Side-chain changes in a nanobody against ATP synthase subunit delta

The target was ATP synthase subunit delta from Myxococcota: MPAGSIARRYARALMSIGVEDGTYEALGRQVGVLAGAMKTSDELTQTLSNPAFPRADRRRILSALLERIGASKTVENFVLLLLDRERMGVLPDIARELDRMIDERTGRISAEVVSAQPLNEAQTARIKETLEKISGKQVQLSKREDPELLGGVVAKLGDVVYDGSLRTQLNQMRESLVG

The starting nanobody was: QVQLVESGGGLVQPGGSLRLSCVASGFTSLSFLLSEMGWFRQAPGKEREGLSRILIFSEDYTSYSDSVKGRFTISRDNAKNTVYLQMNSLKPEDTAVYYCARLSILPPPTAEYDYWGQGTQVTVSS

Predicted starting complex, target first:
């Protein structure tokens, strides 16, 4: 079964619980913290995902992380179920799917902007406003600097990538708008 | 042999800035990731004061004492096993020896920080 299909099923189950009790945004944040740690640490990912490591040790590490972020019992039970099913490797995908479901329910969309140089407040606001006009949604903008980018910016809005200079992006956005 | 080494201290005038570094050596990448790092200071004749803490595995989990909130910023660079304390708007009462310390987030839940640096002197004087 493809990892994306499994991830969506797990995310849907957790989202359903969170919608019922009104906690889905908190569940998303907590799952996201763990997923983020795994994405930035190959050693953590291998430790939690590799069945060659003793399960008791993996559970101890996972429980310590969950305790320190103040994870709810729901998140704790969910993640420990993943560990027991040998599905920890899917957690980053689950987090991404869950974020998409939360964004859809709340009328928000995630965007990432990568630039060669730091963006000032005016540039950031202009990009965010333009992306909100394109999507019709409230944009959650994250910024990343990549000095190896050869000028301009790259923006990702949901699954759509806009690359090129800021000027090119603005021109494309103007041409796509009605009125 | 685990060590924490602070650097970046010195003499600065009131209103000035300093950036302290704490380099952790002897930790595996995972051991460092599973840490809470803290900054502390101790002025002559006073008790050691906790200033700031950070969970290494997530930069979103920081805290500050009221005495430094808004002026000091803790951060980390996991690639270098290093924690920083950016100190702005320094005052004479910030004069102290500054220490970094490490706490494992893994049980058993015991006493406090298990490794301490040797300290770096910060002096704020006109």
């Amino acid at each position: 079964m493809p990892a994306g299909s499994i991830a969506r099923r797990y995310a849907r189950a957790l989202m359903s619980i969170g919608v019922e009790d009104g906690t889905y945004e908190a569940l998303g944040r907590q799952v996201g913290v763990l997923a983020g740690a795994m994405k930035t640490s190959d050693e953590l990912t291998q430790t939690l995902s590799n069945p060659a490591f003793p399960r008791a040790d993996r559970r101890r590490i996972l429980s310590a992380l969950l305790e320190r972020i103040g994870a709810s019992k729901t998140v704790e039970n969910f993640v420990l179920l993943l560990l027991d099913r040998e599905r920890m490797g899917v957690l980053p995908d689950i987090a991404r799917e869950l974020d998409r479901m939360i964004d859809e329910r709340t009328g928000r969309i995630s965007a990432e902007v990568v630039s060669a140089q730091p963006l000032n407040e005016a540039q950031t606001a202009r990009i965010k406003e333009t992306l909100e006009k394109i999507s019709g949604k409230q944009v959650q903008l994250s910024k990343r600097e990549d000095p190896e980018l050869l000028g301009g910016v790259v923006a990702k809005l949901g699954d759509v990538v806009y690359d090129g200079s800021l000027r090119t992006q603005l021109n494309q956005m103007r041409e796509s708008l009605v009125g | 042999q685990v060590q924490l080494v602070e650097s970046g201290g010195g003499l600065v005038q009131p209103g000035g800035s300093l950036r302290l570094s704490c380099v952790a050596s002897g930790f595996t990448s995972l051991s460092f990731l599973l840490s809470e790092m803290g900054w502390f200071r101790q002025a002559p004749g006073k008790e050691r004061e906790g200033l700031s803490r950070i969970l290494i595995f997530s930069e979103d989990y920081t805290s500050y004492s009221d005495s430094v909130k808004g002026r000091f910023t803790i951060s980390r660079d996991n690639a270098k096993n290093t924690v920083y304390l950016q100190m702005n708007s320094l005052k004479p009462e910030d004069t102290a020896v500054y220490y970094c310390a490490r706490l494992s987030i893994l049980p058993p839940p015991t006493a406090e920080y298990d490794y301490w640096g040797q300290g770096t002197q910060v002096t704020v004087s006109s």

All structures and binding effects here were computed rather than measured, and may be mistaken.

The first variant combined L30R and E36N in CDR1. L30 lay against target E43 and L44, with a backbone hydrogen bond to E43, while E36 formed a salt bridge with target R68. The predicted effect was much weaker binding. No reliable pose emerged, perhaps because the pair put charge into a nonpolar contact while removing the partner of R68. The starting design remained the parent sequence.

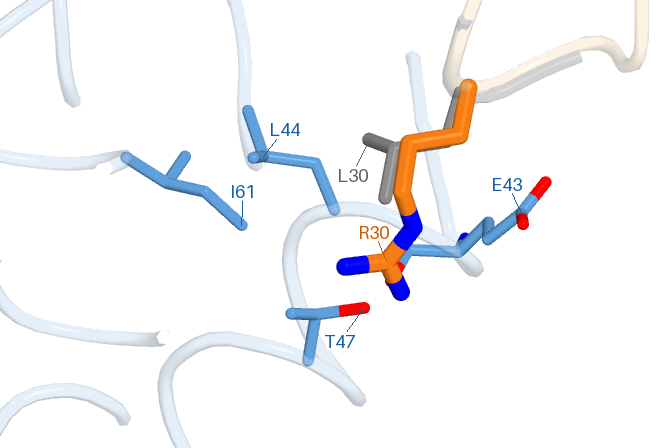
L30R on the parent pose near target E43, L44, T47 and I61, with the old side chain gray, the new one orange and target residues blue. Throughout, dashed lines are the polar contacts of just the one model drawn; the text counts only contacts that most of the models share.

Next came L55F in CDR2 with I105V in CDR3. L55 rested on target R68, and I105 on A64, L65 and R68 of the same helix. The modelled effect on affinity was strongly detrimental. The nanobody could not be placed with confidence; adding bulk at one position and trimming it at the other may have spoiled the fit around R68.

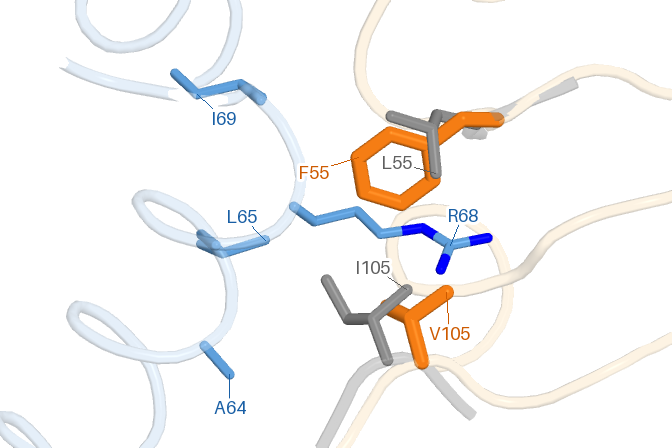
I105V and L55F with target A64, L65, R68 and I69.

L33I and L106I changed a CDR1 leucine touching target L44 and a CDR3 leucine touching target I61. Predicted binding moved in neither direction, and the parent sequence was kept. Binder I33 now met target S41, and I106 reached both R60 and I61, while binder P107 lost its backbone hydrogen bond to R60. The pair seemed tolerable, probably because it preserved size and nonpolar character.

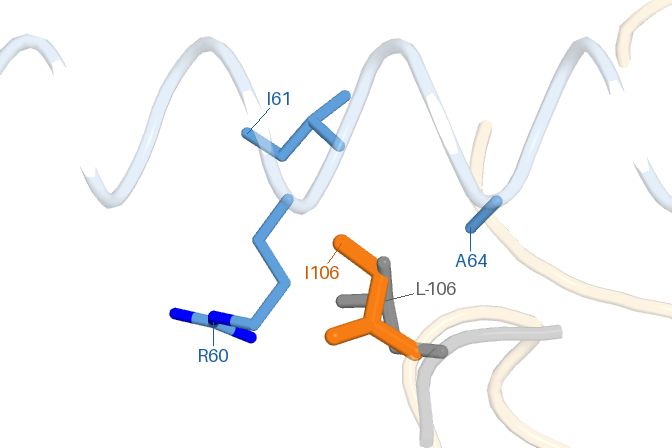
L106I with target R60, I61 and A64.

I105V was then made alone, shortening the side chain that spanned target A64, L65 and R68. With this change, affinity was expected to fall. Valine reached only R68, binder F57 lost its packing against that arginine, and the hydrogen bond from P107 to target R60 disappeared. Isoleucine's extra carbon apparently helped seat CDR3 along the helix.

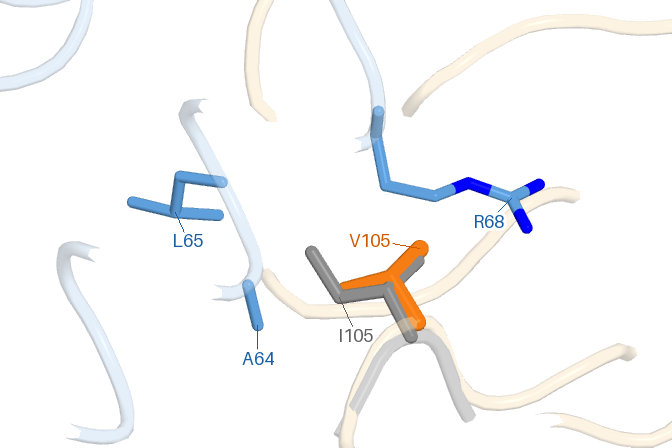
I105V with target A64, L65 and R68.

Y61T in CDR2 was paired with S104Y in CDR3. Binder Y61 covered target V33 and I69, whereas S104 only grazed R68. Predicted affinity was compromised. Neither new residue made a lasting contact, and binder L34 came away from target I61. Threonine was probably too short to cover the nonpolar patch, although the two changes were not separated.

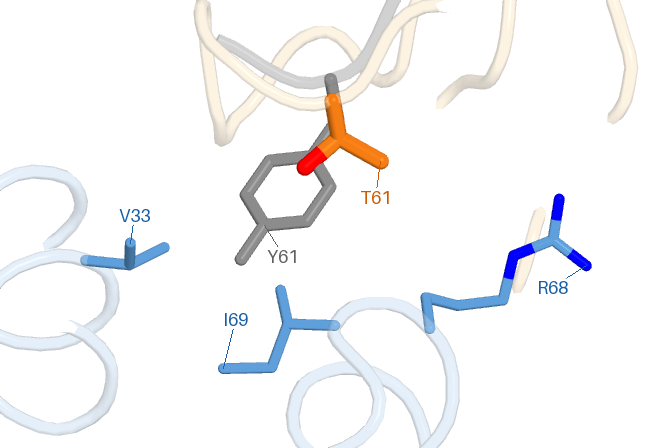
Y61T with target V33, R68 and I69.

S29D replaced a CDR1 serine in glancing contact with target E43. The likely effect, as modelled, was weaker binding. Aspartate made the same marginal contact, so the contacts did not explain the loss, though repulsion between the two carboxylates was plausible.

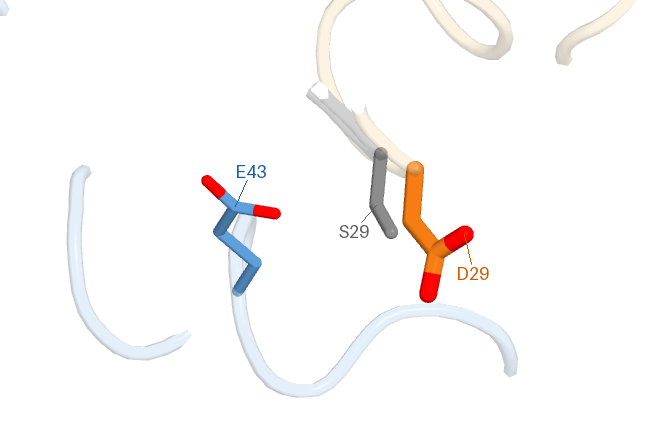
S29D beside target E43.

Another variant joined S58M in CDR2 to I105V. S58 brushed target V33, and I105 lay across target A64, L65 and R68. The computed effect on affinity was severely detrimental, and no dependable pose was found. Since I105V alone had cost less, methionine seemed to add a penalty, possibly through crowding near target V33.

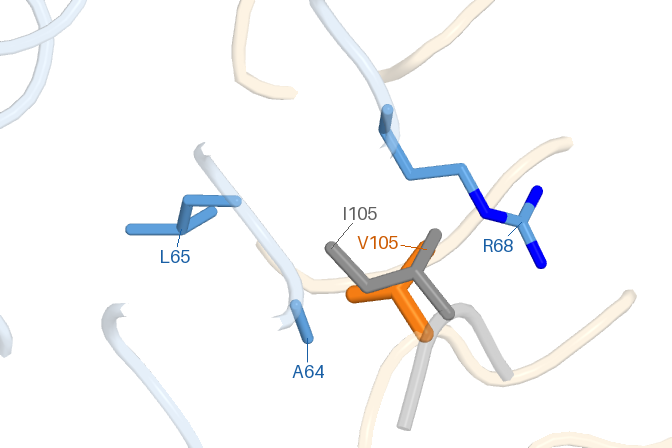
I105V laid onto the parent pose, with target A64, L65 and R68.

L33I and I105R altered the residues facing target L44 and the A64, L65 and R68 patch, respectively. Predicted binding went sharply downward, with no convincing placement of the nanobody. L33I had been tolerated in an earlier pair, so suspicion fell on the arginine, which would bring positive charge onto a nonpolar surface beside target R68.

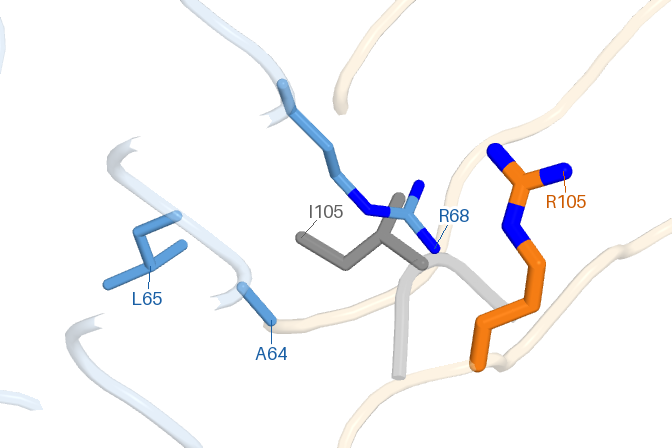
I105R with target A64, L65 and R68.

L30E, on its own, replaced the leucine lying against target E43 and L44. A binder carrying it was expected to lose much of its affinity. The complex could not be modelled reliably. Glutamate would be a poor partner for L44 and could repel E43, and the earlier variant containing L30R was also consistent with a need for a nonpolar residue here.

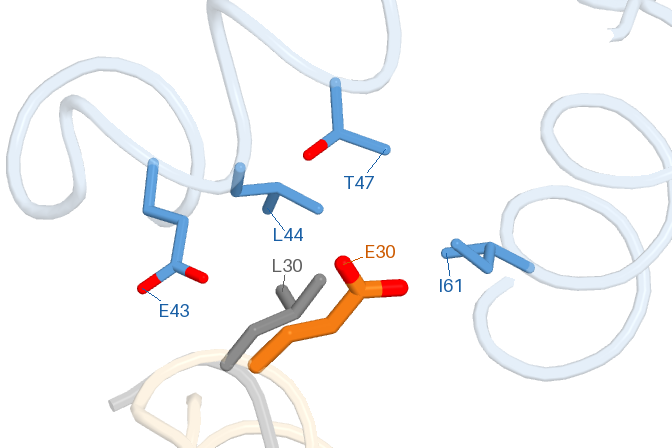
L30E laid onto the parent pose, with target E43, L44, T47 and I61.

E36L and the CDR3 change L103T both concerned target R68, which formed a salt bridge with E36 and lightly touched L103. Modelled affinity was badly compromised, and the pose was uncertain. Loss of the charge pair seemed the likelier cause, since leucine cannot replace a carboxylate, but threonine may have contributed.

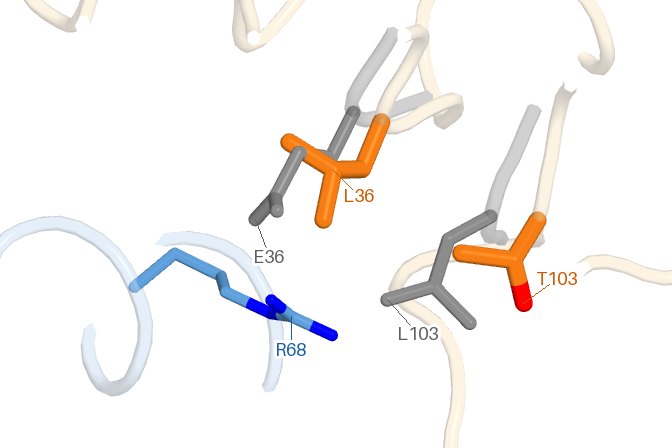
E36L and L103T around target R68.

S29N and L30N changed adjacent CDR1 residues, the serine skimming target E43 and the leucine packed against E43 and L44. The predicted consequence was far weaker binding. No trustworthy pose remained. Asparagine is close to leucine in size but polar, which again suggested that position 30 needed hydrocarbon surface, with the caveat that S29N came along.

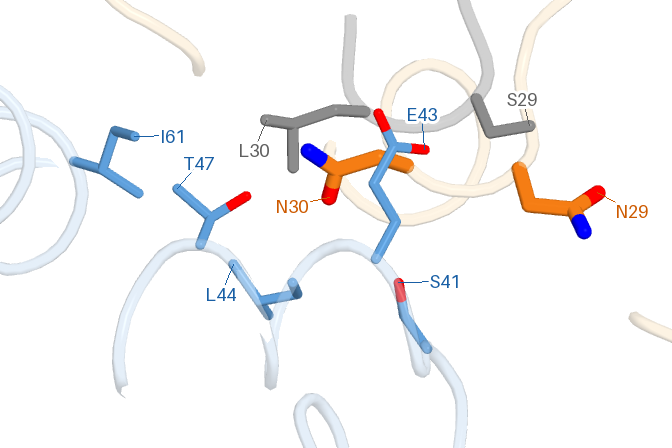
L30N and S29N with target S41, E43, L44, T47 and I61.

E59P in CDR2 was combined with I105V. E59 had no persistent target contact, while I105 bridged target A64, L65 and R68. The expected effect on affinity was detrimental. P59 made no stable contact, and valine again reached only R68. Binder P107 gained packing against target A64 but lost its hydrogen bond to R60, and binder L34 and Y61 left target I61 and V33, respectively. The result resembled I105V alone, so valine could account for it.

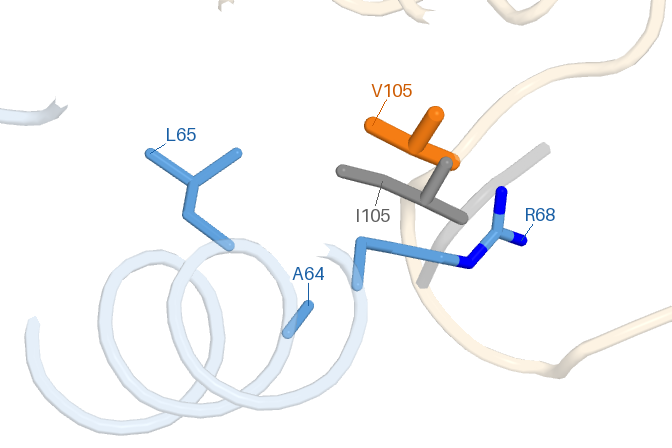
I105V beside target A64, L65 and R68.

L33V came with P107G in CDR3. L33 touched target L44, and P107 both packed against target R60 and made a backbone hydrogen bond to it. Predicted binding moved upward, and this variant became the parent sequence. Binder V33 lay against target S41, G107 had no lasting contact, and L106 took over the backbone hydrogen bond to R60, while binder L34 lost target L65. Glycine may have let CDR3 settle differently, or the smaller valine may have fitted CDR1 better; neither change was isolated.

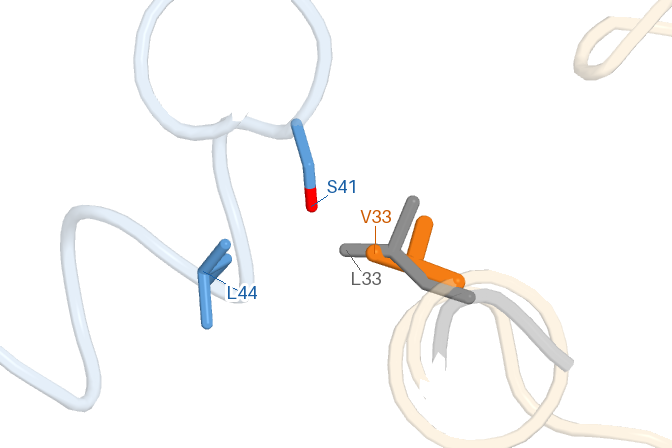
L33V with target S41 and L44.

On this background, I105R alone replaced the isoleucine covering target A64, L65 and R68. With arginine there, affinity was expected to fall steeply. No credible pose was obtained. Together with the valine variants, this suggested that the site needed a nonpolar side chain of sufficient reach, and tolerated a positive charge even less than a shortened one.

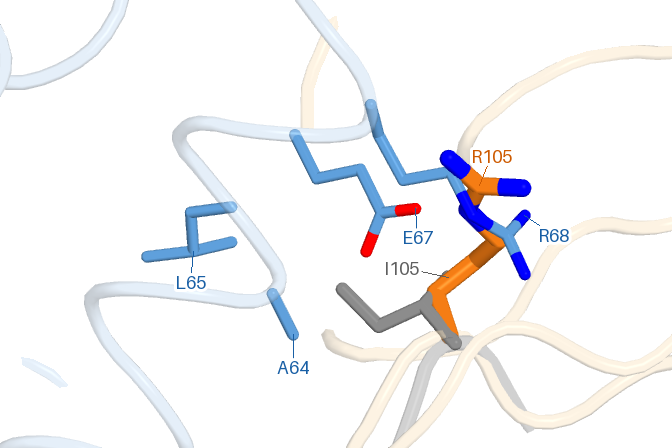
I105R laid onto the parent pose, with target A64, L65, E67 and R68.

S58A removed the hydroxyl from the serine that grazed target V33. Predicted affinity was improved, and the change entered the parent sequence. Alanine touched that valine just as lightly, so the contacts offered no explanation. A small nonpolar group may have suited this edge better than either a hydroxyl or the long methionine tried earlier.

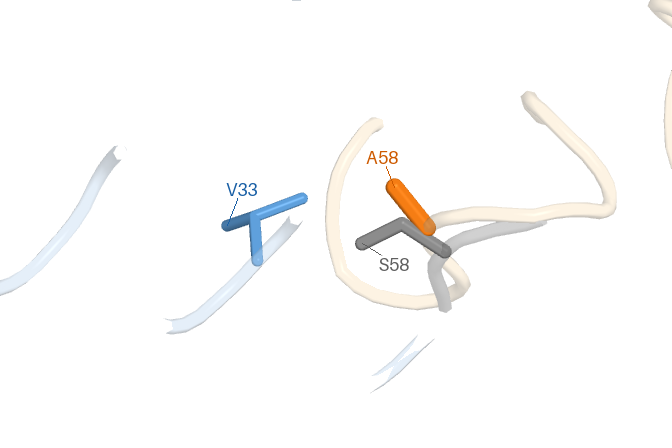
S58A beside target V33.

S29H was then paired with E36Y. In the current parent sequence S29 packed against target E43, and E36 retained its salt bridge to target R68. The modelled effect was much weaker binding. The pose shifted, leaving H29 just brushing target S41 and E43, and Y36 just brushing R68. Binder F57 lost its packing with R68, and L106 its hydrogen bond to R60. As in the other variants lacking E36, the missing salt bridge was a likely contributor.

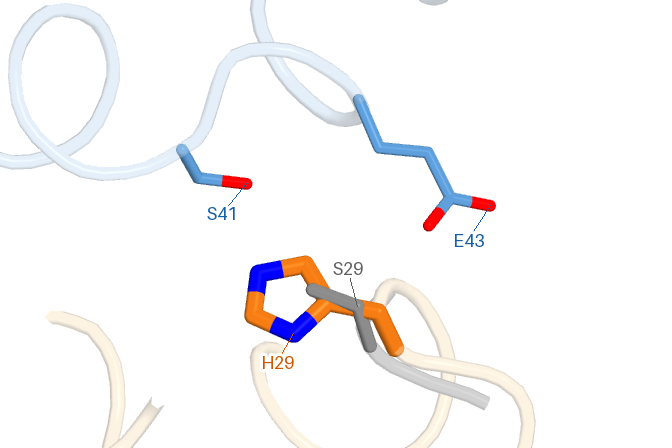
S29H with target S41 and E43.

E59P was tried again, now with L103V. E59 made no stable target contact, and L103 only skimmed target R68. The computed effect on affinity was beneficial, and both changes were kept. Neither new residue held a contact itself, but binder I105 and G107 gained backbone hydrogen bonds to target R68, and framework N78 gained a hydrogen bond to the backbone of target T40. The bond from L106 to target R60 was lost. The benefit was probably indirect, with proline restraining CDR2 or the smaller valine letting CDR3 close around R68.

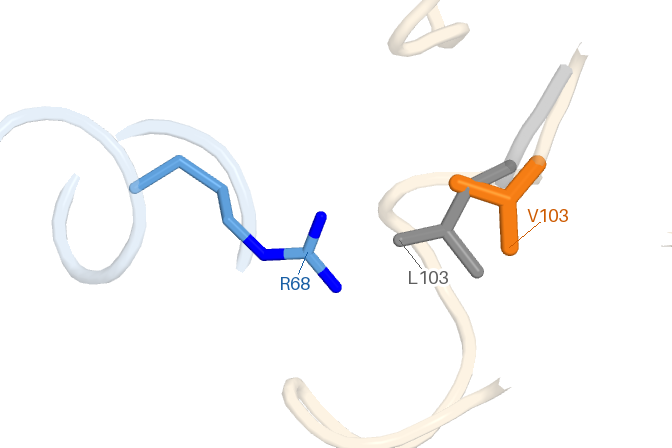
L103V near target R68.

That variant, carrying L33V, S58A, E59P, L103V and P107G, was the best overall. It had a confidently modelled interface and was predicted to bind far better than the starting nanobody.

Its sequence was: QVQLVESGGGLVQPGGSLRLSCVASGFTSLSFVLSEMGWFRQAPGKEREGLSRILIFAPDYTSYSDSVKGRFTISRDNAKNTVYLQMNSLKPEDTAVYYCARVSILGPPTAEYDYWGQGTQVTVSS

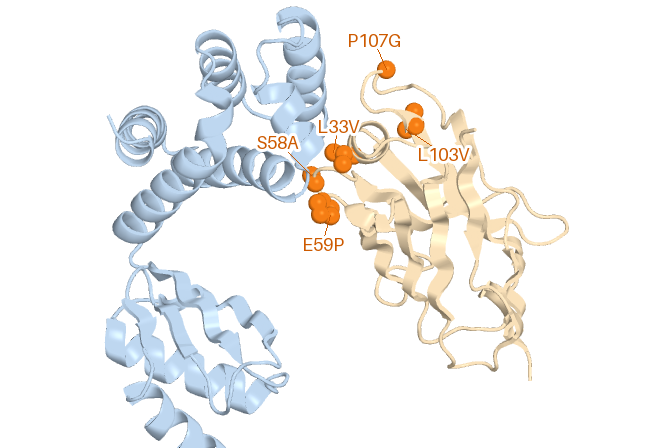
The whole final complex, with the target pale blue, the binder pale orange and side chains that differ from the start as orange spheres.

The predictions favored a binder that laid nonpolar side chains along the target helices and surrounded target R68. That arginine paired with binder E36, packed against L55, F57 and I105, and hydrogen-bonded to the CDR3 backbone. Single changes gave the clearest support for leucine at binder position 30, against target E43 and L44, and isoleucine at 105, across target A64, L65 and R68. An acidic residue at 36, leucine at 55 and an aromatic residue at 61 also appeared preferable, although each was changed only alongside another position. Binder F57 extended the nonpolar contact over target A37, L65 and I69, while L34 and L106 covered target I61.

The predicted gains came from around this core, with alanine at binder position 58, valine at 33 together with glycine at 107, and proline at 59 together with valine at 103. The models argued against charged or polar residues at 30, valine or arginine at 105, aspartate at 29 and, less directly, a long side chain at 58 or giving up the salt bridge from 36.